Designing a minibinder against a DUF676 domain-containing protein from Serendipita indica

This site on the Serendipita indica DUF676 domain-containing protein poses two chemical problems at once. It offers a β-strand whose backbone needs precisely aligned hydrogen-bond partners, and around it lie aromatic and aliphatic side chains that a binder has to fit against. All structures and binding outcomes here were predicted by computer, and none was measured.

Target sequence: MSKPEIKDYGFKELFPGKEPVVDVVAIHGLDGHRENTWTDGGILWLRHFLPLSLPRARVLTYGYDADTQHETCVSTQNIHRHAQKLAQSLSMNRKDDPRRPIIFIAHDLGGIILKKVYQMNDNSTRC

Starting binder: GIKEVKNNKLPVIYQYEPEDDNILKEGKKLIKIVKKYSKKYPDKEIIFILSPSGFPSSLLSSQ

Modelled complex:
């Protein structure tokens, strides 16, 4: 069994999509991993099932340090920091098609972080 | 099941509570839901939040 490494942080493209019309972005939760959270028995359902039903979806997964043994994992400051990094990374990843519709699948802490991203945007006059 | 978390702005937020601990079975269910709502709202940002029992999902405000 492999354990998470620092280089498992950030986005990984699981499926490019056939002439993609939507991005599906998975964000793991507490103690999660950008692949292992979505995997059982060697089957990563985002990669192995989702493209069969949504062949025109570009499928991405996002990893970040959600290890509960790290002292301030769920602190307000860490959630804000994770949200800033997620927002920046997502913008860079989507730079060639920034208006493509996006659907998030966010597990527990990942959902909190993602909602923080939208709260930051909601306070912006540019949005 | 799935519940809409109402808010004042985009994106549309849905909270999904898994009915089973089987990751693959729940993944298949979620794929059907994603396909349904992607067709319903093709031009909108959508968030599906997976909230297992006992996690601090109460931080997800319904504002």

In the starting model, the binder's third strand (residues 45–50) paired with target residues 102–108. Its helix lay across target W38, W45, F49 and I103, and its C-terminal loop reached target I112. Each round was compared with the baseline, meaning the best design up to that point. All swaps are in the binder, and target residues are labeled as such.

1. P11V+I46L changed a second-strand proline that touched target Y118 and a third-strand isoleucine whose backbone bonded to target I102 and F104. The pair came out behind in the prediction. V11 lost its partner, and L46 kept the bond to target F104 but not I102. Weaker strand pairing may have contributed, though neither swap was tested alone.

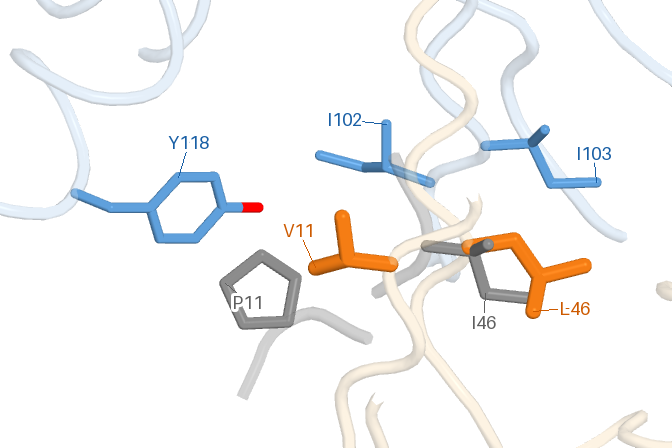
I46L and P11V near target I102, I103 and Y118, with old side chains in gray, new ones in orange and target residues in blue. Throughout, dashed lines are the polar contacts of just the one model drawn; the text follows the consensus of the predictions, so the two can differ.

2. I23M+L24R+P52E+S61Q altered helix contacts with target W38, D40, I43, W45 and F49, along with loop contacts to target H107 and K115. This was computed to be strongly unfavorable. The binder sat differently, with M23 against target V22, P101 and I103, and R24 and Q61 disengaged. Putting a charge into a largely nonpolar patch at position 24 is one plausible cause.

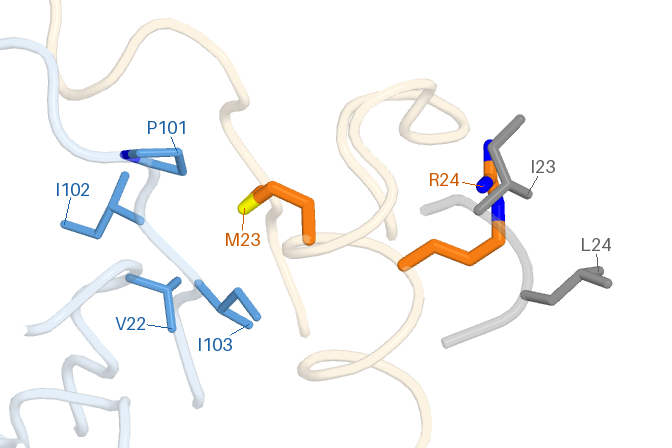
I23M and L24R, with the binders superimposed, beside target V22, P101, I102 and I103.

3. I23Y+P42V+L59Q+L60V replaced the helix residue on target W38, a loop proline grazing target P101, and two loop leucines on or near target I112. The set was predicted to destabilize the complex greatly. Y23 met target D40 instead, Q59 and V60 made no lasting contact, and binder P52 and F55 left their partners. The helix and the loop probably both gave up nonpolar burial.

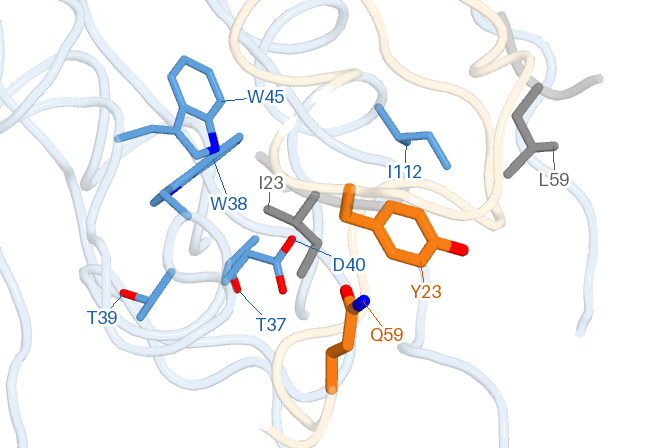
I23Y and L59Q with target W38, D40, W45 and I112.

4. L10F+V34L+I49R+L50Q involved a loop residue near target Y118, a helix valine on target I103 and I105, and two third-strand residues. Binder I49 had touched target G111, and binder L50 had lain against target W38, I105 and H107. The variant fell far behind in the prediction. It could not be placed reliably, so blaming the polar strand residues rests on general chemistry alone.

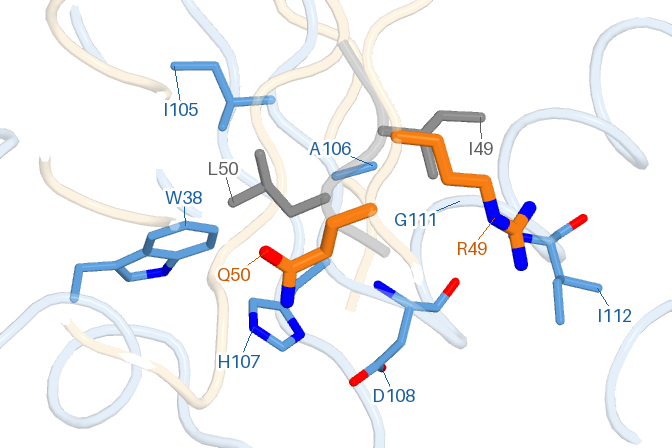
L50Q and I49R overlaid on the baseline, with target W38, I105, H107 and G111.

5. G27V+V34A+E45L+I47V changed helix positions by target W45, I103 and I105, and strand positions facing target I102, F104, L114 and Y118. The combination was computed to be unfavorable. The binder shifted, bringing V27 to target I105, A34 to target P101 and L45 to target R99 and I102. Redistributing bulk along the helix may have changed how it seated.

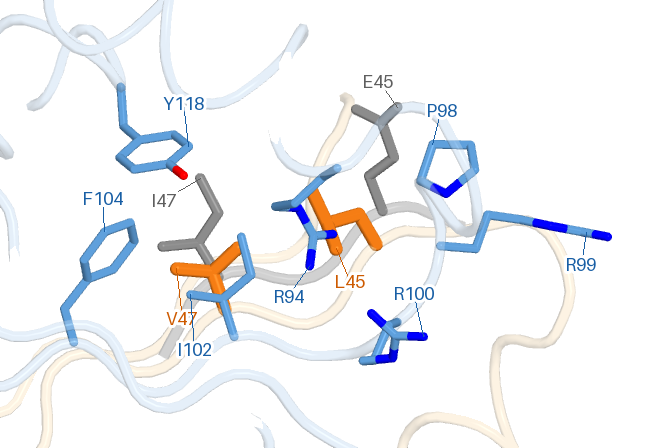
E45L and I47V, with the binders superimposed, near target R99, I102, F104 and Y118.

6. V34Q+K44E+L50F+P52A replaced the valine on target I103 and I105, a loop lysine skimming target I102, the leucine on target W38, I105 and H107, and a proline on target H107. The prediction put it far behind. No dependable bound arrangement emerged. A polar group at 34 or a rigid ring at 50 might fit poorly, but there were no contacts to check this against.

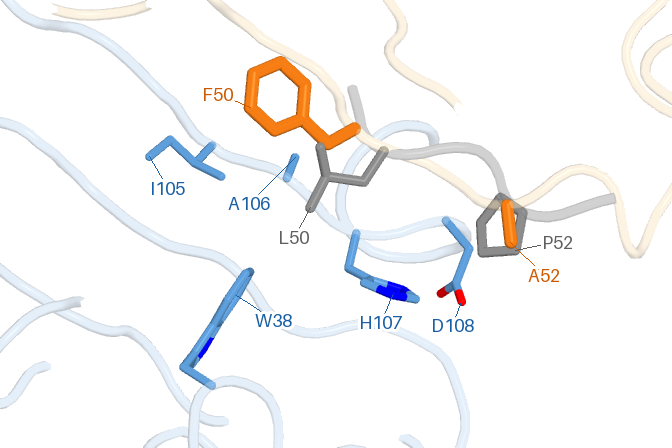
L50F and P52A overlaid on the baseline, with target W38, I105, H107 and D108.

7. L10K+E45I changed a loop leucine that only brushed target Y118 and a strand glutamate that touched target I102 and hydrogen-bonded to target Y118. The pair was predicted to stabilize the complex and became the baseline. I45 gave up the hydrogen bond but nestled among target I102, F104 and Y118, while K10 stayed free. Binder V34 also reached target L54. A nonpolar, β-branched residue suits both a strand and this greasy patch, so I45 is the likelier contributor, although it was not isolated.

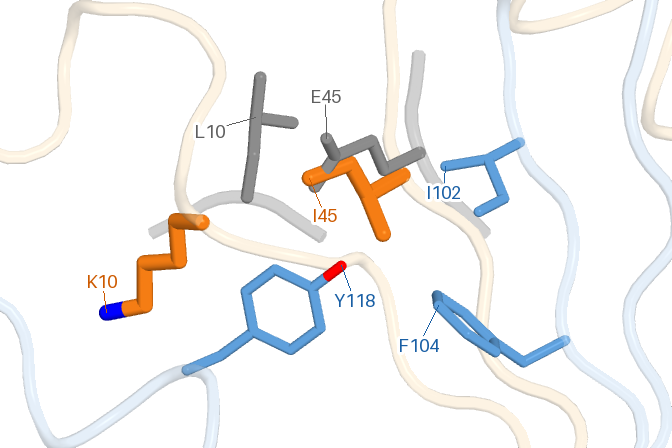
E45I and L10K with target I102, F104 and Y118.

8. P11I+I13K+I31V+S38Q altered second-strand contacts with target Y118 and K115, the helix residue on target W45, F49 and L50, and a helix serine just reaching target I103. It came out ahead in the prediction, and all four swaps were carried forward. I11 and V31 kept their predecessors' partners, K13 let go, and Q38 lay against target V22 and I103. Binder L50 gained contact with target W38, while binder L24, V34 and I49 lost some packing. The longer reach at 38 and the removal of a strand proline may both have helped.

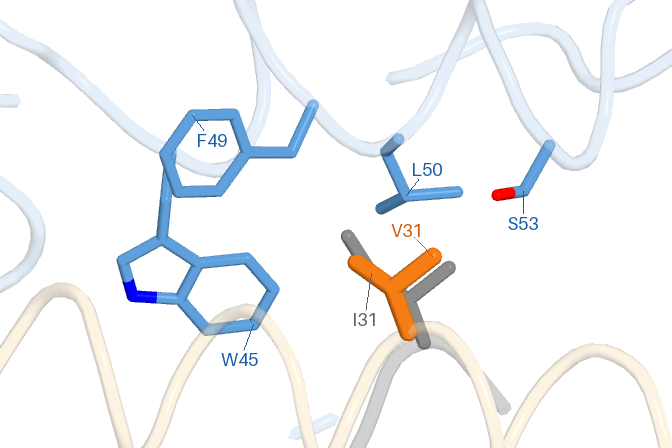
I31V with target W45, F49, L50 and S53.

9. I11L+I23V+P52E+L60I changed the residues on target Y118 and W38, a proline now only grazing target H107 and D108, and a free loop leucine. Predicted binding was essentially unchanged, so the baseline stayed. L11 lost target Y118, V23 held target W38 and added D40, and I60 found target D108 and I112. E52 touched target H107 but sat near the like-charged D108. Gains and losses may have canceled.

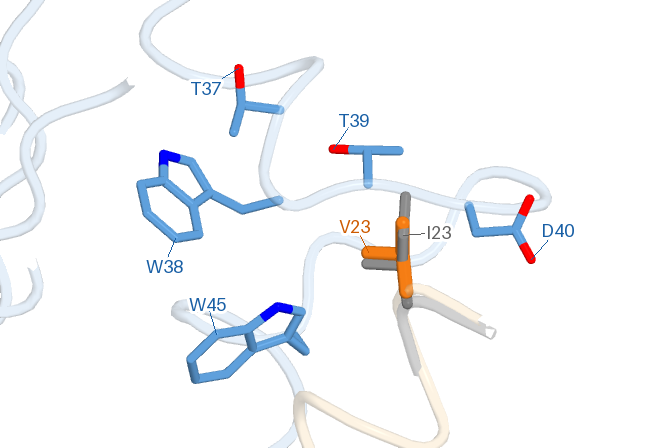
I23V with target T37, W38, T39, D40 and W45.

10. K6E+I11V+Q38L+L60F replaced unengaged residues at 6 and 60, the isoleucine on target Y118 and the glutamine on target V22 and I103. The result was computed to be unfavorable. V11 no longer reached target Y118, yet L38 kept its partners and F60 gained target D108, G111 and I112. The contacts do not readily explain the drop.

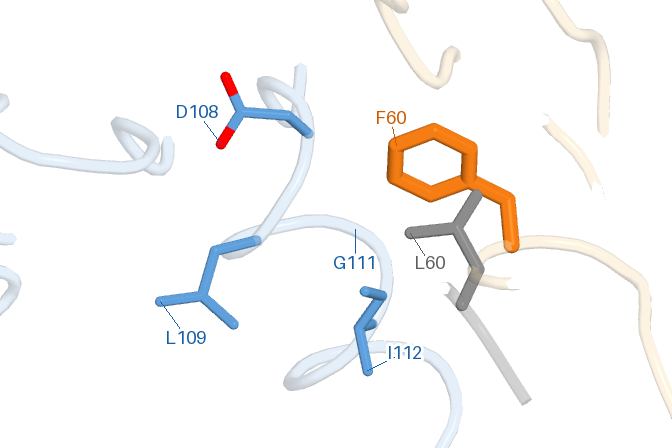
L60F with target D108, L109, G111 and I112.

11. V31I+S61I restored isoleucine at the helix position facing target W45, F49 and L50, and replaced a loop serine that by now had no steady partner. The prediction was level with the baseline, which was kept. I31 touched the same residues as valine, and I61 stayed off the target. Position 31 seemed to accept either side chain.

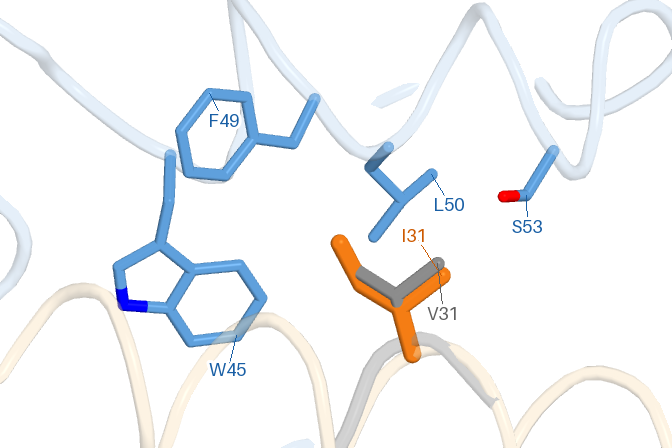
V31I beside target W45, F49, L50 and S53.

12. K6D+I23A+L24K+I46T changed a free lysine, the helix pair covering target W38, D40, I43 and F49, and the strand residue bonded to target I102 and F104. This was predicted to destabilize the complex severely. In a rearranged complex, A23 met target P101, K24 had no partner and the T46 backbone bonded to target A106. Stripping nonpolar surface from both helix and strand probably let the pairing slip out of register.

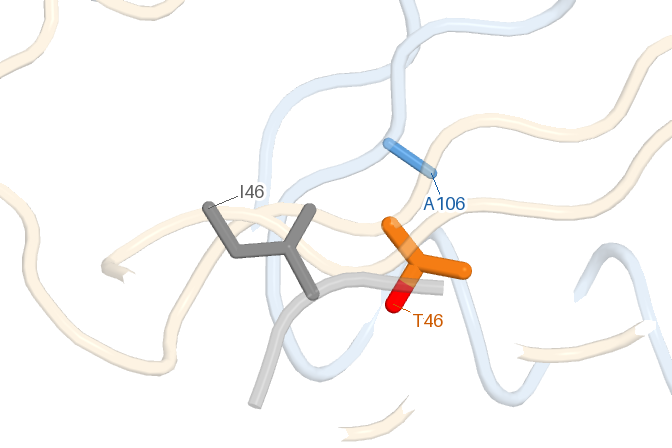
I46T, with the binders superimposed, next to target A106.

13. I11V+V31I+Q38Y+I46L revisited the contact with target Y118, the helix positions over target W45, F49, L50, V22 and I103, and the pairing with target I102 and F104. It made no appreciable difference to the prediction and was not adopted. V11 lost target Y118, but the other three kept their partners. Unlike in round 1, L46 retained the bond to target I102, suggesting that leucine itself need not disrupt the strand.

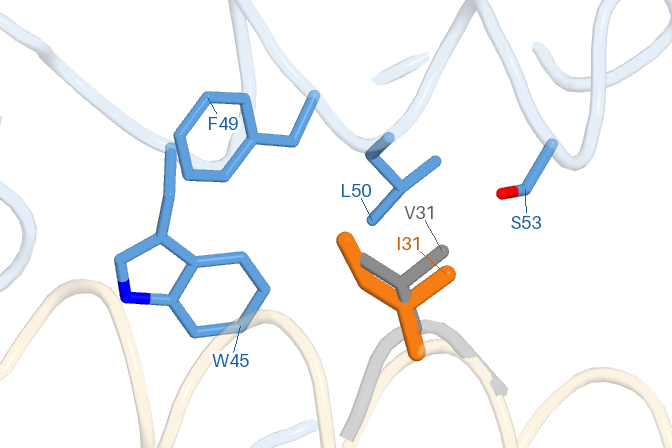
V31I facing target W45, F49, L50 and S53.

14. V31I+L60F enlarged the valine on target W45, F49 and L50 and the unengaged loop leucine. The computed outcome was about even, leaving the baseline in place. F60 touched target I112, and binder L24 and L30 regained target W45 and I105 respectively, while binder I11 lost target Y118. As in rounds 9 and 10, added contact at position 60 came with no net benefit.

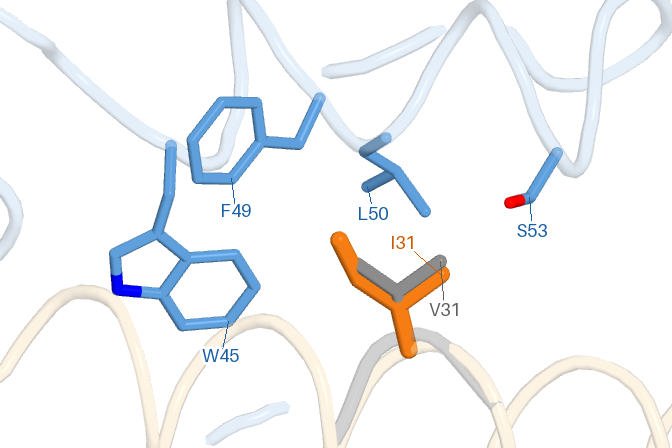
V31I alongside target W45, F49, L50 and S53.

15. P42F+L50K replaced the loop proline near target P101 and the strand leucine that lay against target W38, I105 and H107 while bonding to target A106 and D108. It came out far behind in the prediction. The binder moved, leaving F42 free and K50 at the other end of the target strand, by target I102 and Y118. The cost of burying a charge in leucine's place is a likely reason.

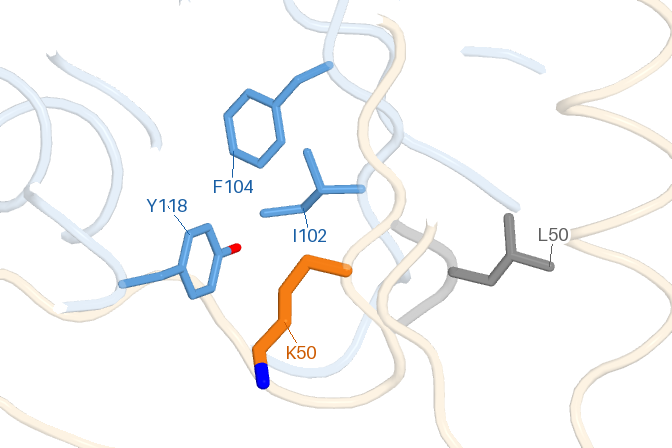
L50K, with the binders superimposed, near target I102, F104 and Y118.

16. K6E+N8G+I23P+I45E changed two free first-strand residues, the helix isoleucine on target W38 and the strand isoleucine on target I102, F104 and Y118. The swaps were computed to be unfavorable. E45 kept those neighbors and recovered its hydrogen bond to target Y118, but P23 traded target W38 for D40, and binder L24 lost target F49. The looser helix contacts, the returning charge or a glycine in a strand could each have contributed.

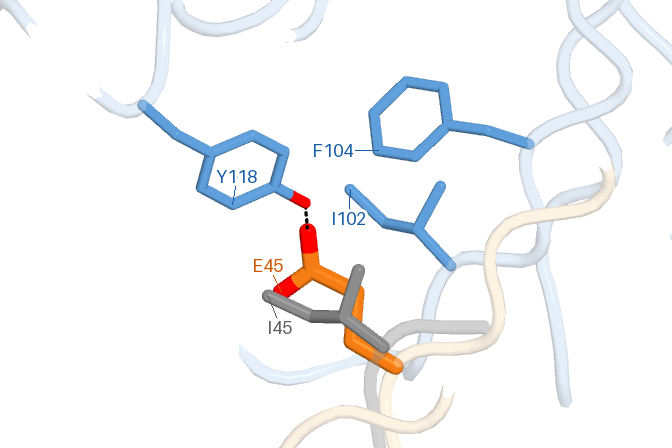
I45E with target I102, F104 and Y118.

17. L30F+Q63M replaced a helix leucine resting on target W45 and the free terminal glutamine. The pair was predicted to destabilize the complex. F30 added target I105 and M63 reached target I112, while binder L24 again lost target F49. The larger ring may have nudged the helix, though the contacts leave the cause uncertain.

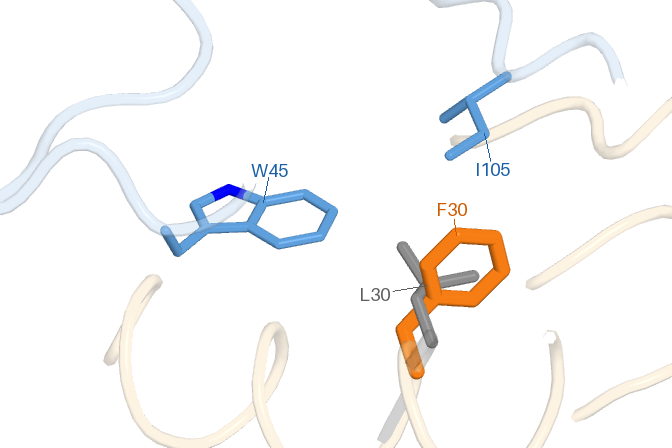
L30F with target W45 and I105.

18. I11V+E19P+I23T+V31I altered the contact with target Y118, a free loop glutamate, and helix residues on target W38, W45, F49 and L50. The variant was computed to be highly unfavorable. The binder docked differently, with T23 on target P101 and I103 and the other three disengaged. Since round 13 tolerated I11V and V31I, suspicion falls on the more polar residue at 23 or the backbone restraint of P19.

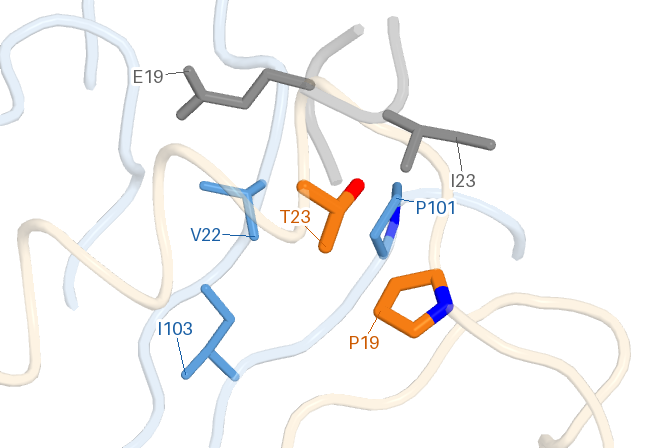
I23T and E19P, with the binders superimposed, near target V22, P101 and I103.

The best design was the one from round 8, carrying L10K+P11I+I13K+I31V+S38Q+E45I. It came out far ahead of the start in the prediction, and its interface was modeled with confidence.

Final binder: GIKEVKNNKKIVKYQYEPEDDNILKEGKKLVKIVKKYQKKYPDKIIIFILSPSGFPSSLLSSQ

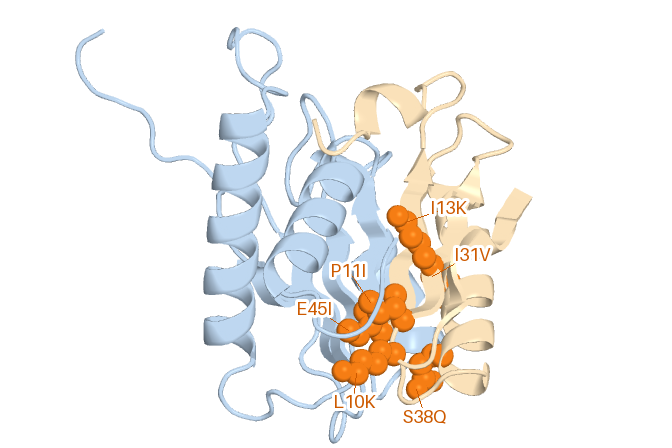
The whole final complex, with the target in pale blue, the binder in pale orange and side chains that differ from the start as orange spheres.

The predictions favor a binder that extends the target's sheet and covers the adjacent nonpolar surface with a helix. On the strand, binder I46, F48 and L50 supply the backbone hydrogen bonds, and nonpolar, β-branched residues at 45 and 47 cover target F104 and its neighbors. On the helix, the favored side chains are aliphatic: isoleucine or valine at 23 and 31, leucine at 24 and 30, and valine at 34. Position 38 appears to suit a side chain long enough to reach target V22 and I103. Isoleucine at 11 reaches target Y118, although that contact could be lost without a net predicted penalty.

Because swaps always came in groups, the cautions are inferences. The predictions argue against positive charge at binder position 24, against replacing binder L50 with a polar, charged or aromatic residue, and against changes at 23 that abandon target W38. Extra hydrophobic contact from the C-terminal loop brought no predicted gain, and every variant that moved the binder to a different seat came out behind.